# Side-chain replacements in a nanobody against a probable glycine cleavage system H protein

The target is a probable glycine cleavage system H protein from Acidilobales.

Target sequence: MARYQVTVGKTTFTVDDSLLYTQSDEWVKVEGDSVRVGITDYAQRQLKDIVGVDLPKVGQEVHENMDLAVLESVKATAEVYSPVNGVVKEVNEALLDRPELINKEPYDGGWIAVIEVKGGLDKSKFLDHQAYVNNVKSRSK

Starting nanobody, numbered sequentially along the chain: QVQLVESGGGLVQVGGSLRLSCVVSGSDFSRDTIGWYRQAPGKRREMVADILFNGIINYAGSVKGRFTISRDNAKKTSYLQMNNVKPEDTGVYYCRLLFRGRYWGQGTQVTVSS

Folding the sequences together gives this model.
Amino acid sequence: MARYQVTVGKTTFTVDDSLLYTQSDEWVKVEGDSVRVGITDYAQRQLKDIVGVDLPKVGQEVHENMDLAVLESVKATAEVYSPVNGVVKEVNEALLDRPELINKEPYDGGWIAVIEVKGGLDKSKFLDHQAYVNNVKSRSK
Amino acid sequence: QVQLVESGGGLVQVGGSLRLSCVVSGSDFSRDTIGWYRQAPGKRREMVADILFNGIINYAGSVKGRFTISRDNAKKTSYLQMNNVKPEDTGVYYCRLLFRGRYWGQGTQVTVSS
Repeated sequence: MARYQVTVGKTTFTVDDSLLYTQSDEWVKVEGDSVRVGITDYAQRQLKDIVGVDLPKVGQEVHENMDLAVLESVKATAEVYSPVNGVVKEVNEALLDRPELINKEPYDGGWIAVIEVKGGLDKSKFLDHQAYVNNVKSRSK
Repeated sequence: QVQLVESGGGLVQVGGSLRLSCVVSGSDFSRDTIGWYRQAPGKRREMVADILFNGIINYAGSVKGRFTISRDNAKKTSYLQMNNVKPEDTGVYYCRLLFRGRYWGQGTQVTVSS
């Protein structure tokens, strides 16, 4: 597992080569029958300072590409979308007091939720790190 | 208990105007992010406009210059003024409040006829 930097336009951001990604800037880590979800370093840089997080509830049913959480920044609000159909197993309650962990540690302390997957996991729907970088490049033109 | 009630939806002709209202109860309102979203059949609910906690206003590119969001803190009400409406503006319009969680209204239908 390695992290590397990429520059697209005027933005330099970190990518983790061990994660999967979505087209809406979520990262996905497969953990057995569950997935861990957060937003990428690219996404947090676009949002600026995160000042609030609306987390899902443990036990809440979530659906692929539907709302999982809402981030509030000094610049904008942003929806975090679920990458899978499933049930929320765990949420990062530290974000209630320290939402800036999303800015400082997007891939570590800034994780948002763990979702127990229902109906099987189809990894082919996700981007690997190289495909994610290409996706970001395609949006910045 | 936070509650949001949208009103003002209906039928409007292409190029016409419509004003939506969202009355909020159960929160201070004045320091909460308030937004308008819309959902067309078969599409994801999308942000149209919001007013952030710090007063910054954002618009979706598709409505910028045509729609105006505002708030009246004394009435705990947000308005969405829709001018020069287009067929693609048809959908159910929802207000959303961010106050210790997400709160949505039930929505109000806007239908743009040619």

All structures and outcomes here are computed predictions that have not been tested experimentally.

1. I56M+R102K is predicted to be severely damaging relative to the starting design, which remains the template. In CDR3, binder R102 forms a salt bridge with target D54, hydrogen-bonds to the target L68 backbone and rests against target V70, whereas binder I56 in CDR2 only grazes the target. Lysine keeps the charge but lacks arginine's broad hydrogen-bonding group. The variant has no reliable binding geometry, so neither replacement can be singled out.

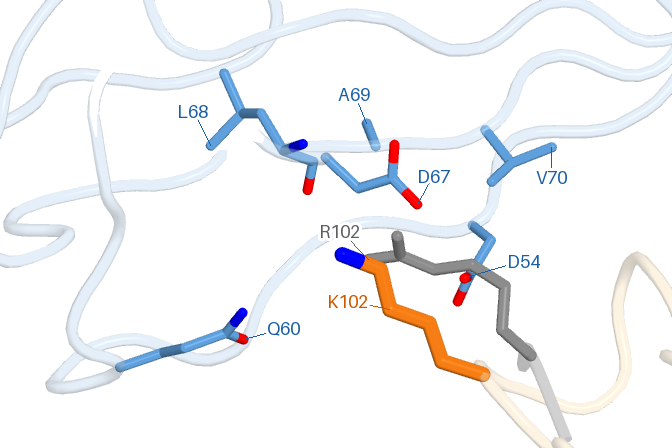
R102K overlaid on the template's pose near target D54, L68 and V70, with the old side chain gray, the new one orange and target residues blue. Each close-up shows one of several predicted models, with close polar atoms joined by dashes; some don't hold up in repeat predictions, and the text doesn't count them.

2. With L98W, predicted affinity decreases, and the template is kept. Binder L98 in CDR3 lies against target V70 and E72. Tryptophan extends this contact to target G52, V53, D54 and L71 and hydrogen-bonds to E72. However, binder Y37 loses its hydrogen bond to target E79, and binder R96 leaves target V70 while gaining a bond to T77. The bulky indole may disturb its neighbors enough to outweigh the extra surface it covers.

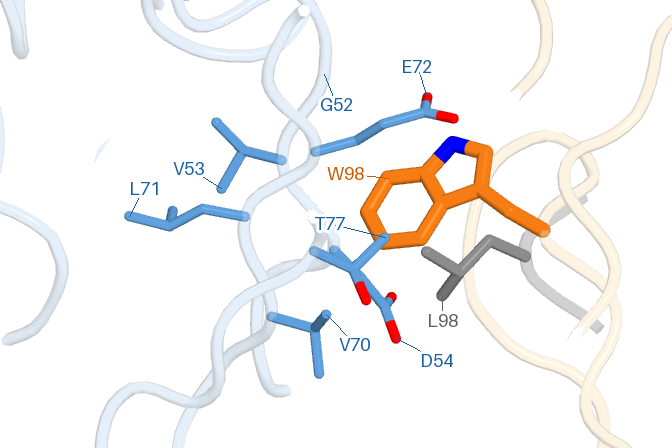
L98W beside target G52, V53, D54, V70, L71 and E72.

3. D50E is predicted to stabilize the complex and enters the template. In CDR2, binder D50 hydrogen-bonds to the side chain of target T77. Glutamate keeps that bond, also reaches the T77 backbone and packs against the residue. The added methylene probably places the same charge more favorably, enough to offset the lost bond between binder Y37 and target E79.

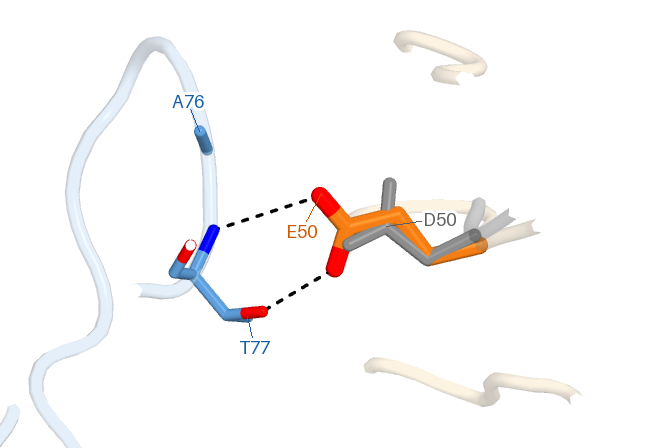
D50E beside target A76 and T77.

4. F53Y+N54S is expected to hurt considerably and is discarded. In CDR2, binder F53 contacts target V51, E72 and V74, and binder N54 hydrogen-bonds to the V74 backbone. Tyrosine retains V51 and E72 but loses V74, and the shorter serine makes no lasting contact. Although binder Y37 regains its bond to target E79, releasing the loop at V74 appears to cost more.

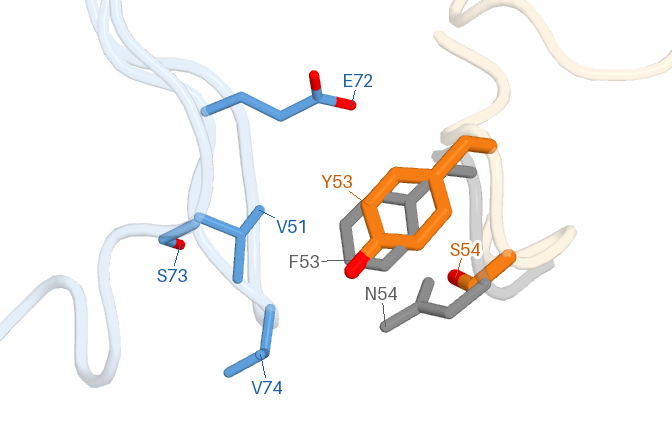
F53Y+N54S near target V51, E72 and V74.

5. E50V+F53N is predicted to destabilize the complex greatly, leaving the template unchanged. Valine cannot make the side-chain hydrogen bonds of binder E50 to target T77, and asparagine puts a small polar group where binder F53 covers target V51 and V74. Either loss could explain why the variant cannot be placed with confidence.

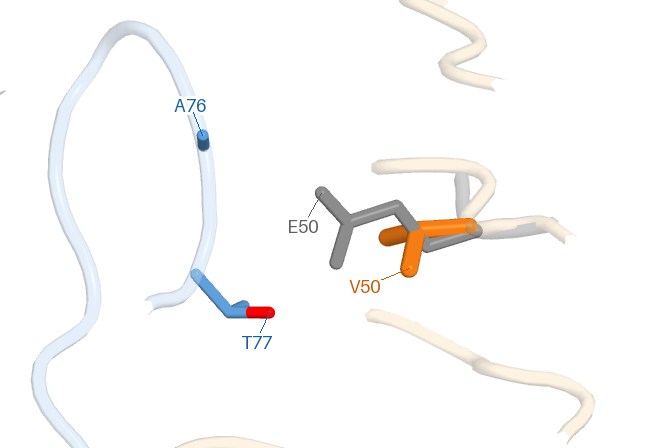
E50V superimposed on the template's pose beside target A76 and T77.

6. For T33Y+N58K, predicted affinity decreases sharply, and neither replacement is kept. Binder T33 in CDR1 hydrogen-bonds to target E72, and binder N58 in CDR2 to the target K75 backbone. The variant's binding mode is uncertain. Tyrosine may be too long to reproduce the threonine bond, and the new lysine brings a positive charge close to target K75.

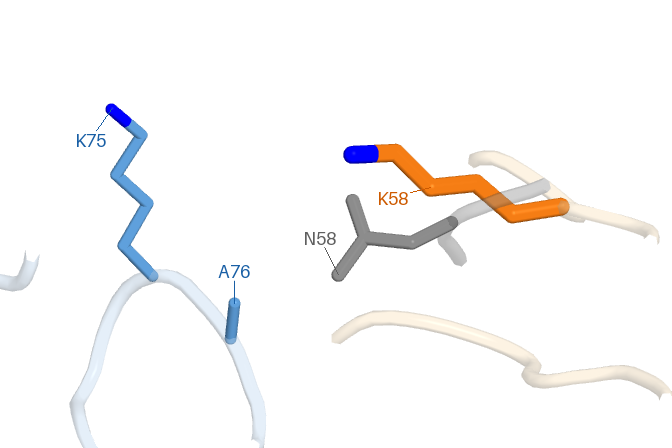
N58K near target K75 and A76.

7. N58W+L98Y is predicted to be very harmful and is set aside. Tryptophan removes the small amide with which binder N58 meets the target K75 backbone, while tyrosine adds bulk and a hydroxyl over target V70 and E72. No dependable pose emerges. The shared change at binder position 58 here and in variant 6 hints that asparagine matters, but neither variant isolates it.

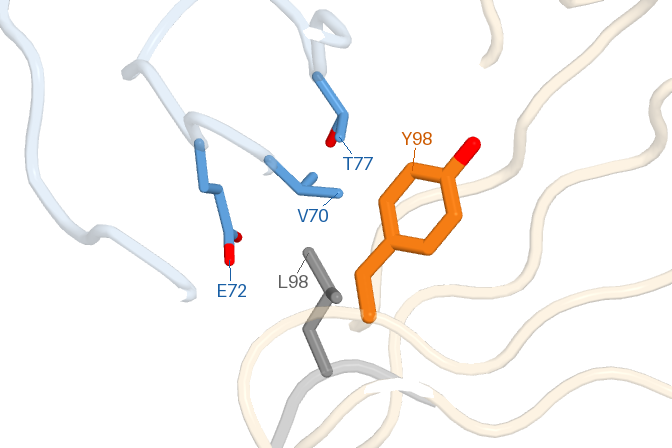
L98Y near target V70, E72 and T77.

8. L52N+L98F is expected to hurt substantially, so the template stands. Binder L52 in CDR2 nestles against target K75 and A76, and polar asparagine is probably a poor partner for their aliphatic atoms. Phenylalanine enlarges the binder side chain facing target V70 and E72. With the variant's orientation unresolved, the two effects cannot be separated.

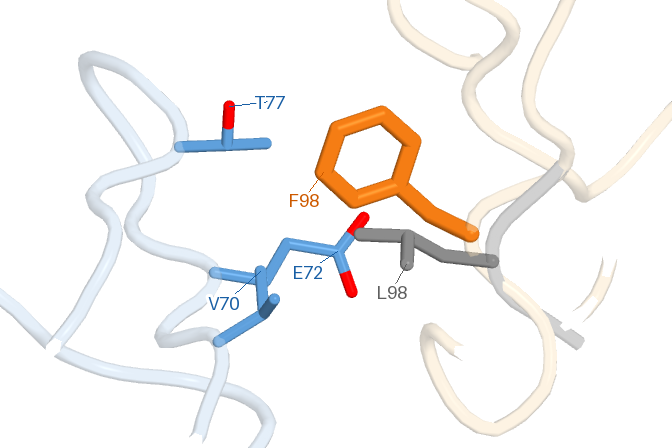
L98F overlaid on the template's pose near target V70, E72 and T77.

9. N54D alone is predicted to be strongly damaging and is not retained. The new binder aspartate loses the hydrogen bond to the target V74 backbone, and neighboring binder F53 also lets go of V74. Aspartate is nearly the same shape as asparagine but cannot donate a side-chain hydrogen bond, so the amide probably serves as a donor. The same contacts disappear in variant 4, where N54S may therefore account for much of the loss.

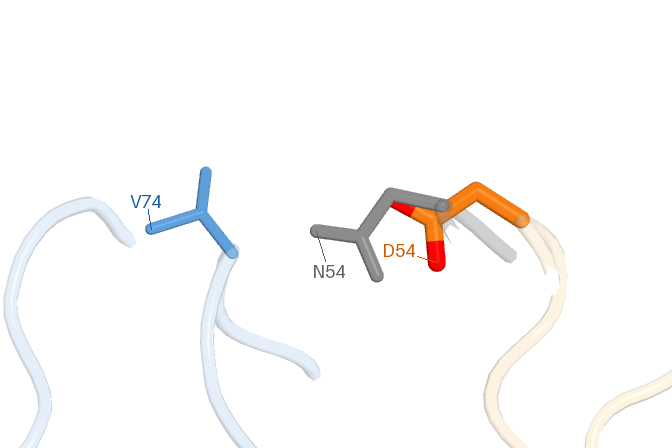
Binder N54D beside target V74.

10. F99Y+R102T is predicted to be advantageous and becomes the template. Binder position 99 in CDR3 has no persistent target contact with either ring. Binder T102 trades the salt bridge with target D54 for a side-chain hydrogen bond, while preserving its own backbone bond to D54 and the contact with target V70. In the framework, binder Y37 gains a bond to target T77, and binder R44 shifts from the backbone to the side chain of target N65. The source of the gain is unclear, but a positive charge at position 102 is evidently dispensable, so the loss in variant 1 is unlikely to reflect a strict need for arginine.

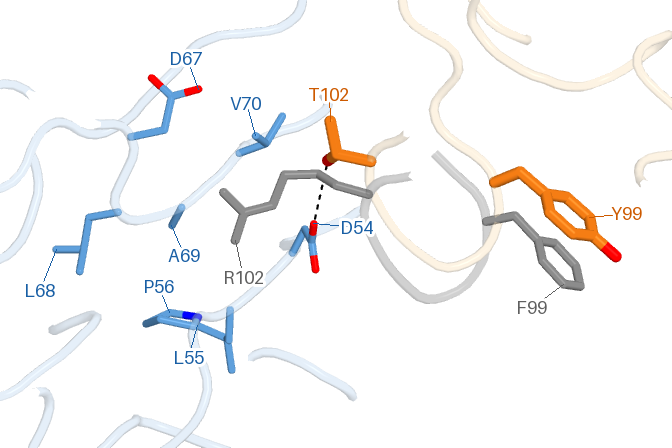
R102T+F99Y near target D54, L68 and V70.

11. T33I+E50D is predicted to destabilize the complex severely and is dropped. Isoleucine lacks the hydroxyl that links binder T33 to target E72, and aspartate reverses the extension toward target T77 made in variant 3. The variant finds no convincing pose. Because the starting design has a defined interface with D50, suspicion falls mainly on T33I, although the reversion probably contributes.

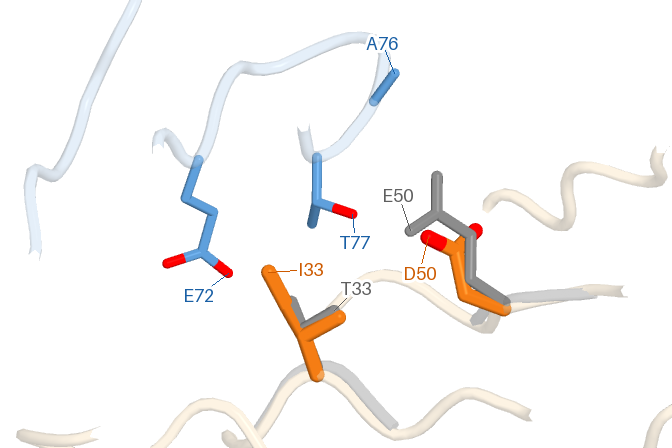
E50D+T33I superimposed on the template's pose near target E72, A76 and T77.

12. With F53L+L98N, predicted affinity decreases steeply, and the template is unaltered. Leucine offers less surface than binder F53 to target V51, E72 and V74. Asparagine replaces binder L98, which now touches target V70, E72 and T77, with a polar group. Weakening both nonpolar contacts together may explain the lack of a well-defined complex.

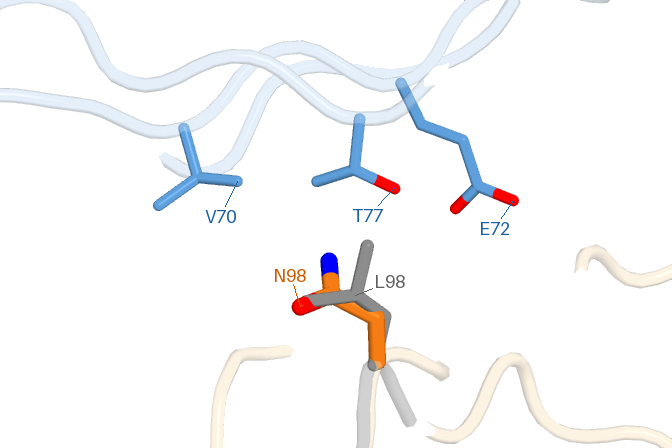
L98N near target V70, E72 and T77.

13. R96K+L98I is predicted to be harmful and is not carried forward. In CDR3, binder R96 forms a salt bridge with target E79 and a hydrogen bond with T77, and lysine keeps only the salt bridge. Binder I98 still touches target E72 and T77 but loses V70. A regained bond from binder R44 to the target N65 backbone does not compensate. Both replacements conserve chemical character, which suggests that shape and reach also matter here.

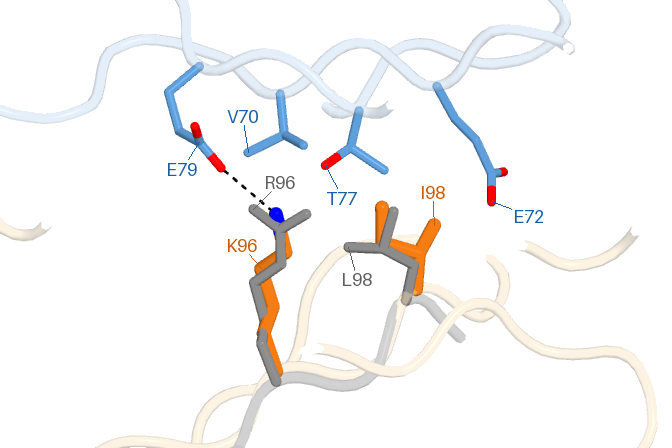
L98I+R96K near target V70, E72, T77 and E79.

14. T33I+R96Q is expected to hurt greatly and is rejected. Binder position 33 again loses the hydroxyl that meets target E72, and neutral glutamine at binder position 96 cannot form a salt bridge with target E79. The variant cannot be positioned reliably, plausibly because both glutamates lose their usual partners. T33I is shared with variant 11 and might be sufficient by itself.

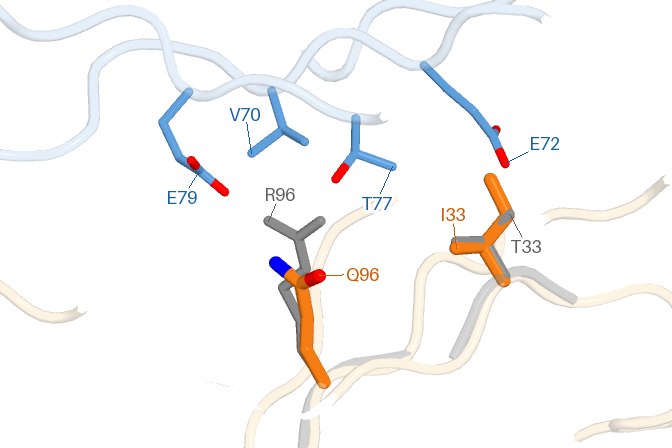
T33I+R96Q overlaid on the template's pose near target E72, T77 and E79.

15. L98F+T102L is predicted to be helpful, and both replacements join the template. Binder F98 gives up target T77 but keeps V70 and E72 and spreads onto G52, V53 and D54. Binder L102 exchanges the side-chain hydrogen bond to target D54 for packing against it, retaining the backbone bond and the V70 contact. Binder R44 returns from the side chain to the backbone of target N65. Together, the new residues probably cover these target strands well, without the bulk of tryptophan in variant 2. The result also points to L52N as the likelier problem in variant 8, although that template differs.

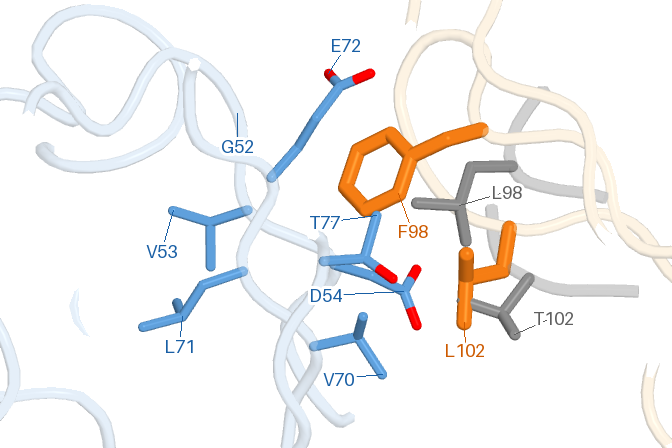
L98F+T102L beside target G52, V53, D54, V70 and E72.

16. L52I+R96N is predicted to be highly damaging, and the template is retained. Isoleucine moves the branch point of the binder side chain that fits against target K75 and A76. Asparagine is uncharged and much shorter than binder R96, so it is unlikely to span target T77 and E79. The predicted placement is too uncertain to show which replacement matters more.

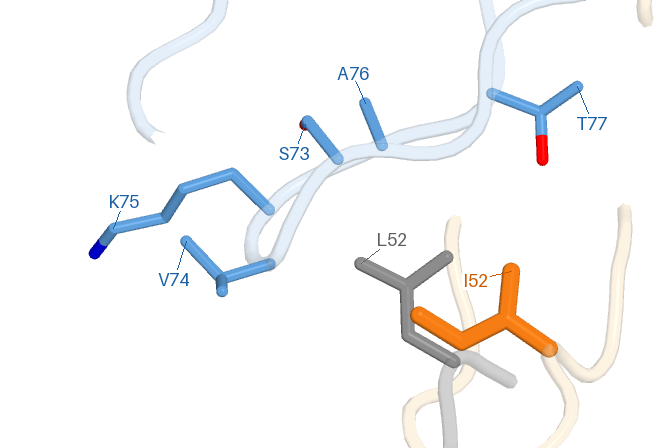
L52I superimposed on the template's pose near target V74, K75 and A76.

17. For F53S+F98I, predicted affinity decreases markedly, and the template stays as it is. Binder S53 hydrogen-bonds to target E72 but abandons the packing against V51 and V74. Binder I98 only skims target V70, E72 and T77, and binder L102 loses its backbone bond to target D54. The new polar contact appears to be poor compensation for removing both aromatic rings.

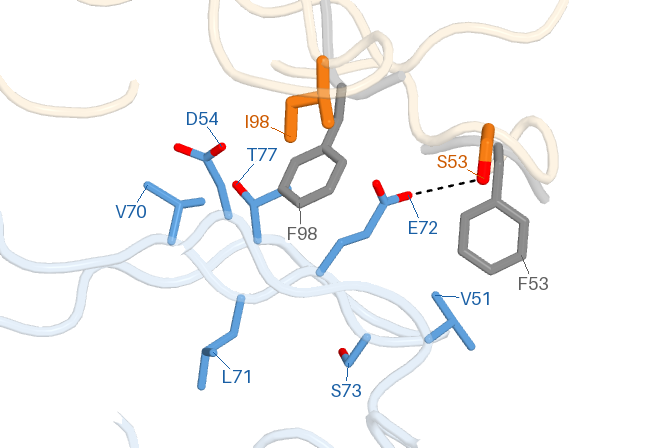
F98I+F53S near target V51, D54, V70 and E72.

The best design overall is variant 15, which carries D50E+L98F+F99Y+R102L relative to the start. It has a confidently modelled interface and is predicted to bind far better than the starting nanobody.

Final sequence: QVQLVESGGGLVQVGGSLRLSCVVSGSDFSRDTIGWYRQAPGKRREMVAEILFNGIINYAGSVKGRFTISRDNAKKTSYLQMNNVKPEDTGVYYCRLFYRGLYWGQGTQVTVSS

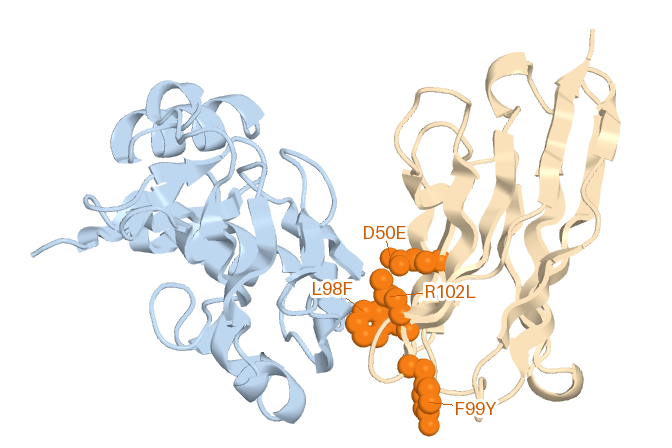
The final complex, with the target pale blue, the binder pale orange and side chains that differ from the start shown as orange spheres.

The predictions favor a binder that combines nonpolar cover of the target's strands with precisely placed polar groups. Binder F53 covers target V51 and V74, while F98 and L102 lie across target V70 and D54. Position 102 needs no charge and keeps a backbone hydrogen bond to D54 as arginine, threonine or leucine. Among the polar contacts, the predictions favor a small hydroxyl at binder position 33 for target E72, glutamate at 50 for T77, and arginine at 96 for T77 and E79. Framework R44 adds contacts with target N65 and Y81. The target loop from V74 to A76 is held by binder L52 and by asparagines at 54 and 58 that bond to its backbone.

The clearest replacements to avoid, each predicted to hurt on its own, are aspartate at binder position 54 and tryptophan at 98. The predictions also disfavor smaller side chains at 53, isoleucine or asparagine at 98, and departures from T33, L52, N58 or R96, although that evidence comes only from paired replacements.